Biochemist: The target is GrlR, a T3SS negative regulator from Xanthomonas euvesicatoria: MNGIYSVDFIVSDVSDWGDGIITIYNGLFSGGDRAYTYHGRLSDEGGELKGKVIVRKWSAVTTSVHPGLDNYELDVSGTIVDGQLNFRGAVAGMPDLEIVGHLRTEILI

The starting nanobody, numbered sequentially along its chain, is: QVQLQESGGGLVQAGGSLRLSCAASGSLSDADGAGWYRQAPGKQREFVAISFFGQPLYAGSVKGRFTISRDNAKNTVYLQMNSLEPEDTAVYYCNVMKGRRNYWGQGTQVTVSA

Modelled complex:
């Protein structure tokens, strides 16, 4: 699963969806979009990927995904279906703020 | 190009139910997402529910009361709204995401009276 992926995602209290780029290498990932960087580690537990993602706002000119939420941690889980990864996550400490997303392979490494 | 037509809105008393429908002019089977947003007067459009790559997601304010579904054979997405509250009053817009493009319906009014 090492490679470069595009990600599309929806957050439960945001009026639009987002998209970004992620590199995965040996269970470590990093990436970003127009507003945020993502960094984390995923473990594979019997076909289910689990982990924590640290999200940090890097752009001063973009609006936060949620008011006052520029740096946060997601608890994520996902499954691989037909070579594509669907994931769901929640912001630590804010369980009603959920995210669903989809990774599509761009380049395998 | 996708054209969307909503139906099923109307006036209902608090505690009641409505089912919204959104008919698409093209196939929904290859849509990345299909869902519903709403806008009350003087407020920004807000997310309600979506089926995103087959994953349902709901706004916190409607979770447990609203259910999204779709019928690909009829190219229709549905929103079942139960236990309606006056705060659910808004114009509800169907949204389809296809090829990183968003398509929107014209909206259907839902009014929930006390």
């Amino acid at each position: 699963m090492n490679g470069i992926y595009s990600v599309d995602f929806i957050v439960s209290d945001v009026s639009d969806w987002g998209d970004g780029i992620i590199t995965i290498y040996n269970g470590l990932f990093s990436g970003g979009d127009r507003a945020y960087t993502y960094h984390g580690r995923l473990s594979d537990e019997g076909g289910e990927l689990k982990g924590k993602v640290i999200v940090r706002k890097w752009s001063a000119v973009t609006t936060s995904v949620h008011p006052g939420l520029d740096n946060y941690e997601l608890d994520v889980s996902g499954t691989i279906v037909d070579g594509q990864l669907n994931f769901r996550g929640a912001v630590a400490g804010m369980p009603d703020l959920e995210i669903v997303g989809h990774l599509r392979t761009e380049i395998l490494i | 190009q996708v054209q969307l037509q909503e139906s099923g809105g109307g006036l209902v008393q608090a505690g009641g139910s409505l089912r919204l429908s959104c008919a698409a002019s093209g196939s929904l089977s290859d849509a990345d997402g299909a869902g519903w947003y709403r806008q009350a007067p003087g407020k920004q459009r807000e997310f309600v529910a979506i089926s995103f790559f087959g994953q349902p997601l709901y706004a916190g304010s409607v979770k447990g009361r609203f259910t999204i579904s779709r019928d690909n054979a009829k190219n229709t997405v549905y929103l079942q709204m139960n236990s309606l509250e006056p705060e659910d009053t808004a114009v509800y817009y169907c949204n389809v995401m296809k090829g990183r493009r968003n398509y929107w319906g014209q909206g259907t009014q839902v009014t929930v009276s006390a």

Structural biologist: Every structure and binding change here is a computational prediction, not a measurement.

Biochemist: What does F52V/F53S/R100Y in the binder do to target engagement?

Structural biologist: Engagement is predicted to be far weaker. In CDR2, F52 normally lies against target D8, F9, I10, W17, V100 and G101, and F53 against target H102. In CDR3, R100 forms salt bridges with target D8 and D19. Without both rings and that charge, the variant has no reliable placement, though no single mutation can be blamed.

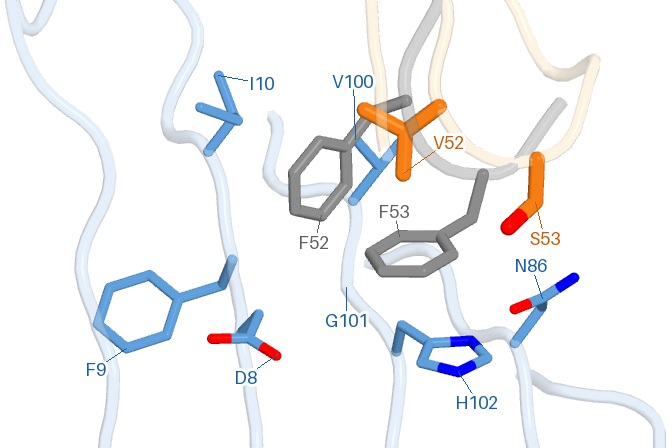
F52V/F53S is laid onto the earlier pose, with old side chains gray, new ones orange and target residues, including I10, V100 and H102, blue. Only one of the repeated predictions is pictured each time, with dashes for its possible hydrogen bonds; a bond that most other predictions lack is treated as absent in the text.

Biochemist: With Q55T, does the binder become less sticky?

Structural biologist: Yes, it is predicted to be less sticky. Q55 in CDR2 touches target N86 and V100 and hydrogen-bonds to the backbone of target G101. Threonine keeps only the V100 contact, probably because it is too short to reach that backbone.

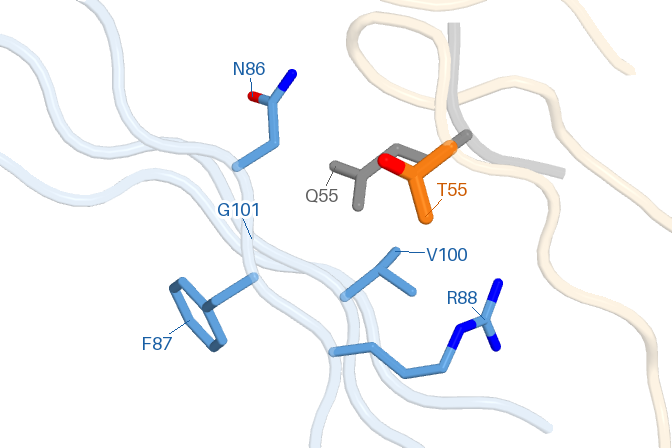
Q55T is shown with target N86, V100 and G101.

Biochemist: How does F52L compare in affinity with the incumbent, still the starting design?

Structural biologist: Its predicted affinity falls far short, and no convincing complex emerges. Leucine is still hydrophobic, which suggests that the target patch around I10, W17 and G101 needs the breadth and flatness of a ring.

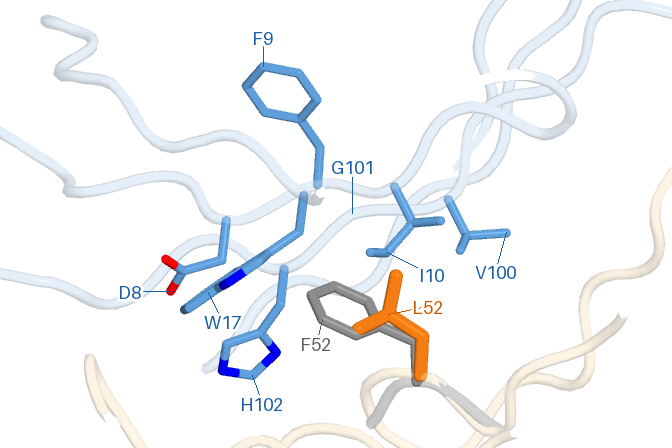
F52L is laid onto the earlier pose beside target I10, W17 and G101.

Biochemist: Does F53M/A59V/R100K improve affinity?

Structural biologist: No, computed affinity drops sharply. The mutations remove the ring on target H102, enlarge a CDR2 residue that only grazes target S12, and replace the arginine facing target D8 and D19. Lysine keeps the charge but lacks arginine's flat, forked end. Without a dependable pose, I cannot separate these effects.

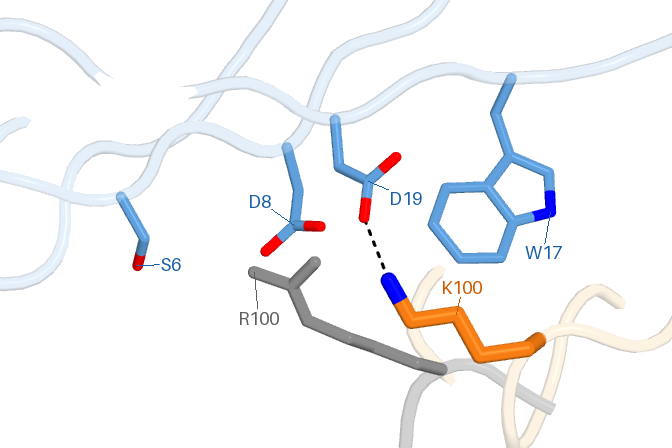
R100K is shown with target D8, W17 and D19.

Biochemist: Is F53Q/L57T/M97Y a gain-of-affinity combination?

Structural biologist: No, it greatly reduces predicted affinity and leaves the binding geometry uncertain. L57 in CDR2 normally sits among target I10, S12, E98 and V100, and a smaller, more polar threonine may cover them poorly. But the F53 ring also goes, and tyrosine replaces the flexible CDR3 methionine against target W17.

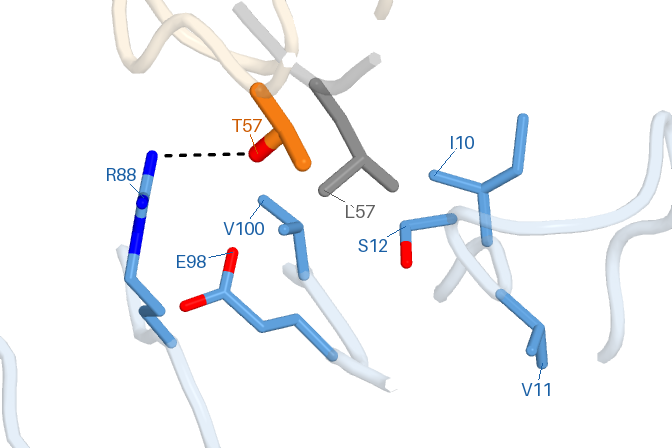
L57T is shown with target I10, S12, E98 and V100.

Biochemist: Would you keep or drop F52V alone?

Structural biologist: Drop it; modelled binding suffers badly, with no trustworthy pose. Short, branched valine probably cannot span the target strands as phenylalanine does. This mutation is damaging even without its earlier partners, though that does not clear them.

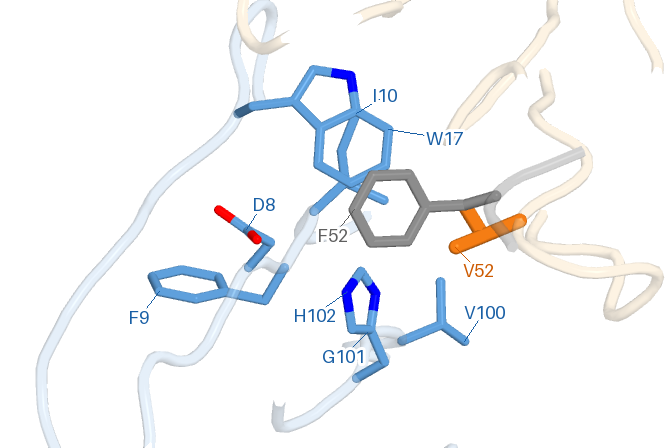
F52V is shown with target F9, I10, W17 and V100.

Biochemist: What should F53L do to engagement?

Structural biologist: Expect much weaker engagement. F53 rests on target H102, and with leucine the binder cannot be placed reliably. Ring-to-ring packing may matter, although that modest contact does not fully explain so large a loss.

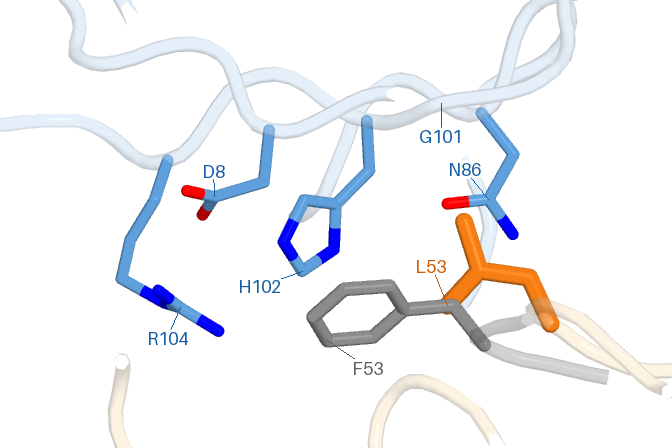
F53L is shown with target N86, H102 and R104.

Biochemist: Does Q55M/L57T/R100A make the binder less sticky?

Structural biologist: Yes, far less sticky in the prediction, and the new contacts are unresolved. Methionine lacks the amide that bonds to target G101, threonine offers less surface to target I10 and V100, and alanine cannot pair with target D8 or D19. Any of these could contribute.

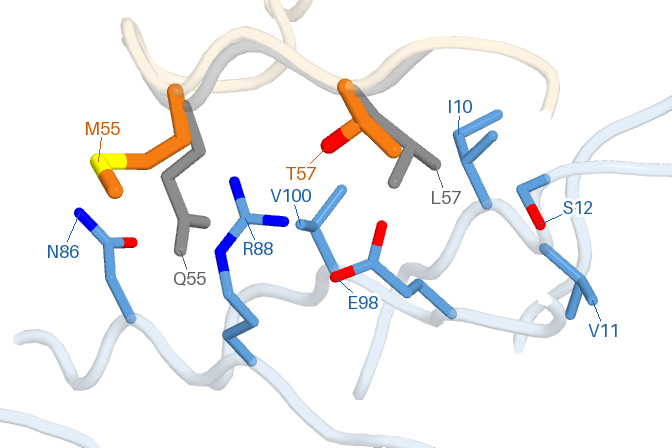
Q55M/L57T is laid onto the earlier pose near target I10, N86 and V100.

Biochemist: How does P56L measure up to the incumbent?

Structural biologist: It falls short in predicted affinity. This CDR2 position keeps its backbone hydrogen bond to target R88, and binder F53 gains one to target N86, but binder L57 loses touch with target I10. Proline's rigidity may help hold its neighbour in place.

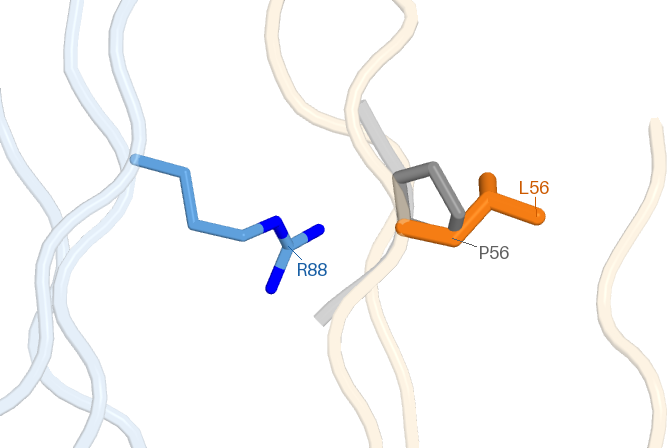
P56L is shown with target R88.

Biochemist: Does M97K improve affinity?

Structural biologist: Yes, predicted affinity improves, and this variant becomes the incumbent. Methionine touches target W17, whereas lysine reaches target I10 as well, presumably using its long hydrocarbon stem. Backbone hydrogen bonds also appear from binder F53 to target N86 and binder G60 to target D13. The charge may suit this acidic neighbourhood, although K97 shows no salt bridge.

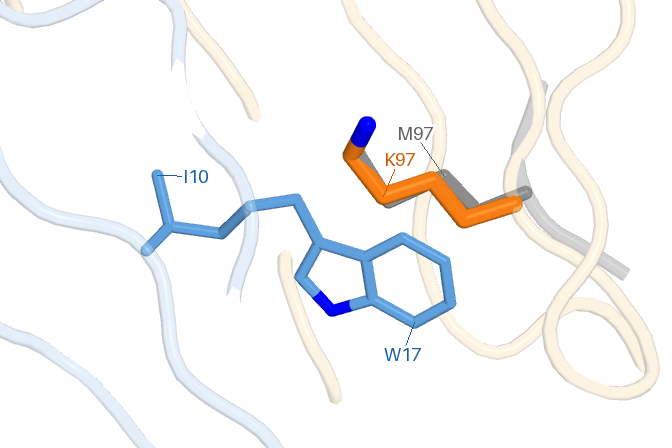
M97K is shown with target I10 and W17.

Biochemist: With K97 carried forward, is F52P a gain-of-affinity mutation?

Structural biologist: No, computed affinity falls steeply, and no credible pose results. Proline removes the aromatic surface lying on target I10, W17 and V100, and its constrained backbone could also distort CDR2.

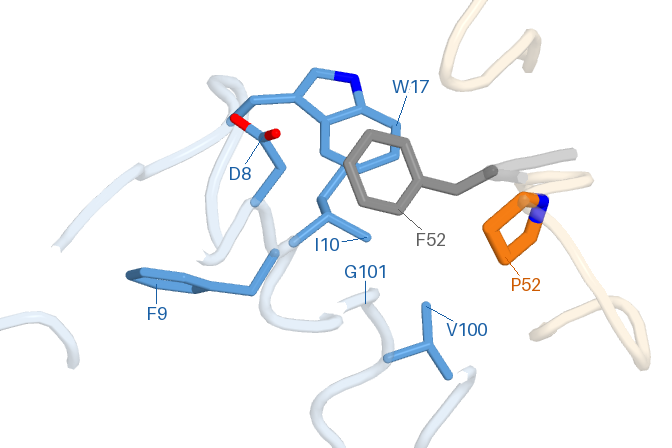
F52P is shown with target I10, W17 and V100.

Biochemist: Would you keep F52Y/F53Y/P56F or drop it?

Structural biologist: Drop it; predicted binding is far poorer. Binder Y52 picks up target H102 but loses F9 and I10. Binder Y53 still touches target H102 and gains a hydrogen bond to target R104, while F56 retains the backbone bond to target R88.

Elsewhere, binder I50 gains contact with target W17, but binder Q55 and G60 lose their hydrogen bonds, and K97 leaves target I10. Perhaps the hydroxyl at 52 fits poorly on the hydrophobic patch and shifts the interface, but the other mutations could also be responsible.

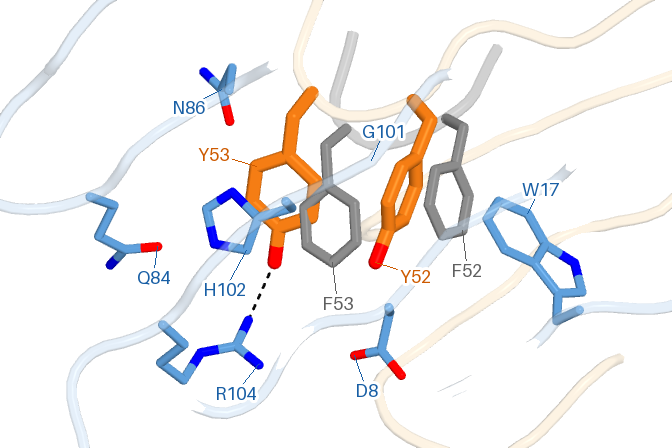
F52Y/F53Y is shown with target D8, W17, H102 and R104.

Biochemist: What is the consequence of D32L/Q55R/K97N for engagement?

Structural biologist: It is expected to be much weaker, with no clear bound arrangement. D32 in CDR1 only brushes target R104. Arginine at 55 might clash in charge with target R88, and asparagine at 97 may be too short for target I10 and W17, but neither idea is isolated here.

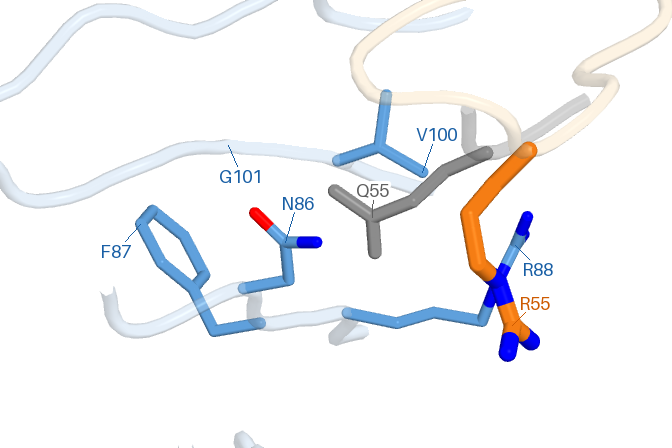
Q55R is laid onto the earlier pose near target N86, R88 and G101.

Biochemist: Is the binder less sticky with A31S?

Structural biologist: No, it is predicted to be about equally sticky, so the incumbent stays. Neither residue at this CDR1 position contacts the target steadily. Binder Q55 and K97 gain hydrogen bonds to the backbones of target F87 and S15, respectively, and binder K63 gains a salt bridge to target D96. Binder F53 and G60 lose their backbone bonds. These indirect shifts bring no evident net benefit.

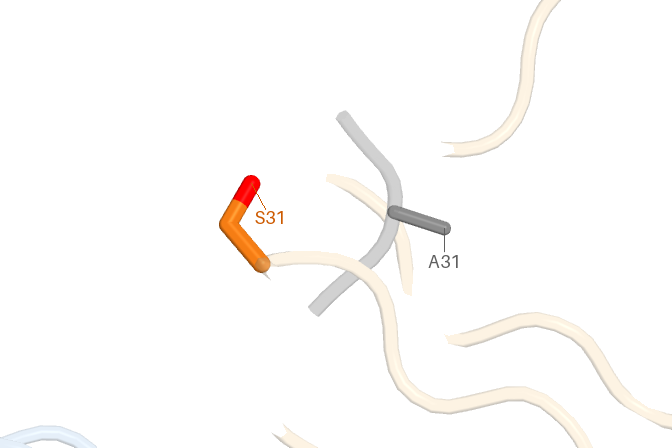
A31S is shown with the old binder laid onto the new pose and no target residue close enough to draw.

Biochemist: How does I50N/K97R/R101L compare with the incumbent?

Structural biologist: It outperforms the incumbent in predicted affinity, and all three mutations carry forward. R97 gives up lysine's contact with target I10, stays against W17 and forms salt bridges with target D8 and D19. Arginine's flat, charged end suits an aromatic ring beside carboxylates. N50 in CDR2 touches target I10 as isoleucine does, while position 101 in CDR3 goes from skimming target W17 to no stable contact.

Binder Y37 also gains contact with target W17, and hydrogen bonds form from binder F47 to target S15 and binder Q55 to target F87, though binder F53 loses its bond to N86. The salt bridges are a plausible explanation, but no variant isolates K97R.

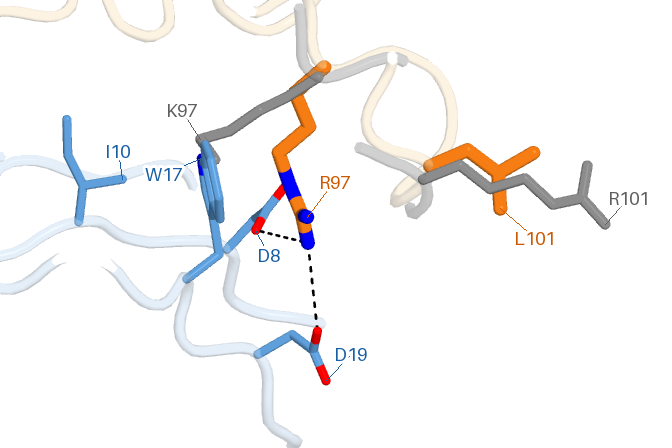
K97R/R101L is shown with target D8, I10, W17 and D19.

Biochemist: Does F53W/R97P/N102Y improve on that affinity?

Structural biologist: No, modelled affinity drops heavily, and the pose is uncertain. Proline cannot preserve the salt bridges of R97 and may bend CDR3. Bulkier rings might also crowd target H102, which binder F53 touches, and target W17, which N102 in CDR3 touches.

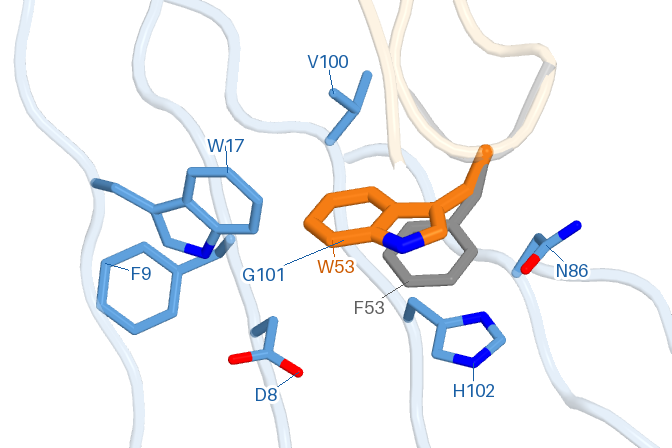
F53W is shown with target N86, G101 and H102.

Biochemist: Does R97Y/R100Y/N102M bring a gain of affinity?

Structural biologist: No, a large loss is predicted, without a reliable complex. In the incumbent, R97 pairs with target D8 and D19, while R100 pairs with D19 and hydrogen-bonds to target S6. Tyrosines remove both charges, which probably outweighs any relief of repulsion between binder R100 and target R104. Replacing binder N102 beside target W17 may also contribute.

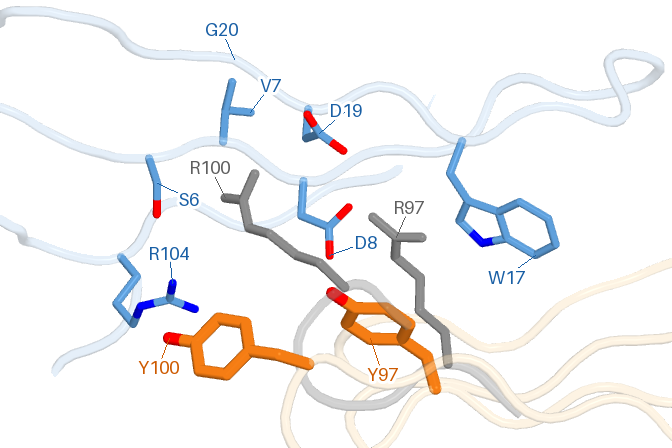
R97Y/R100Y is laid onto the earlier pose near target S6, D8, W17 and D19.

Biochemist: Which design is best overall?

Structural biologist: The one carrying I50N/M97R/R101L, which is predicted to bind far better than the start: QVQLQESGGGLVQAGGSLRLSCAASGSLSDADGAGWYRQAPGKQREFVANSFFGQPLYAGSVKGRFTISRDNAKNTVYLQMNSLEPEDTAVYYCNVRKGRLNYWGQGTQVTVSA

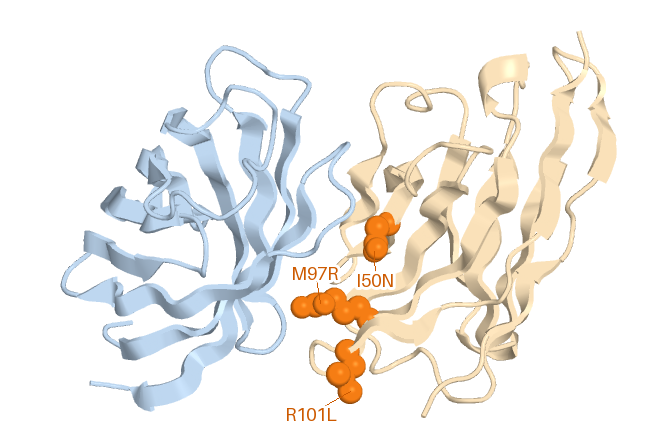
The final complex shows the target in pale blue and the binder in pale orange, with the I50N/M97R/R101L side chains as orange spheres.

Biochemist: What does this target want from a binder?

Structural biologist: The predictions favor a CDR2 that fits the target's strands closely: F52 over target I10, W17 and V100, F53 against target H102, Q55 reaching the target backbone, and a rigid P56. Single mutations support each choice. L57 adds hydrophobic cover, although it is only changed in combinations.

In CDR3, they favor long, positive side chains at 97 and 100, facing target D8 and D19 beside W17. Lysine beats methionine at 97, and the best design has arginine at both positions. They disfavor swapping either phenylalanine for an aliphatic residue, shortening Q55, loosening P56 and, on evidence from combined mutations, removing the positive charges from CDR3.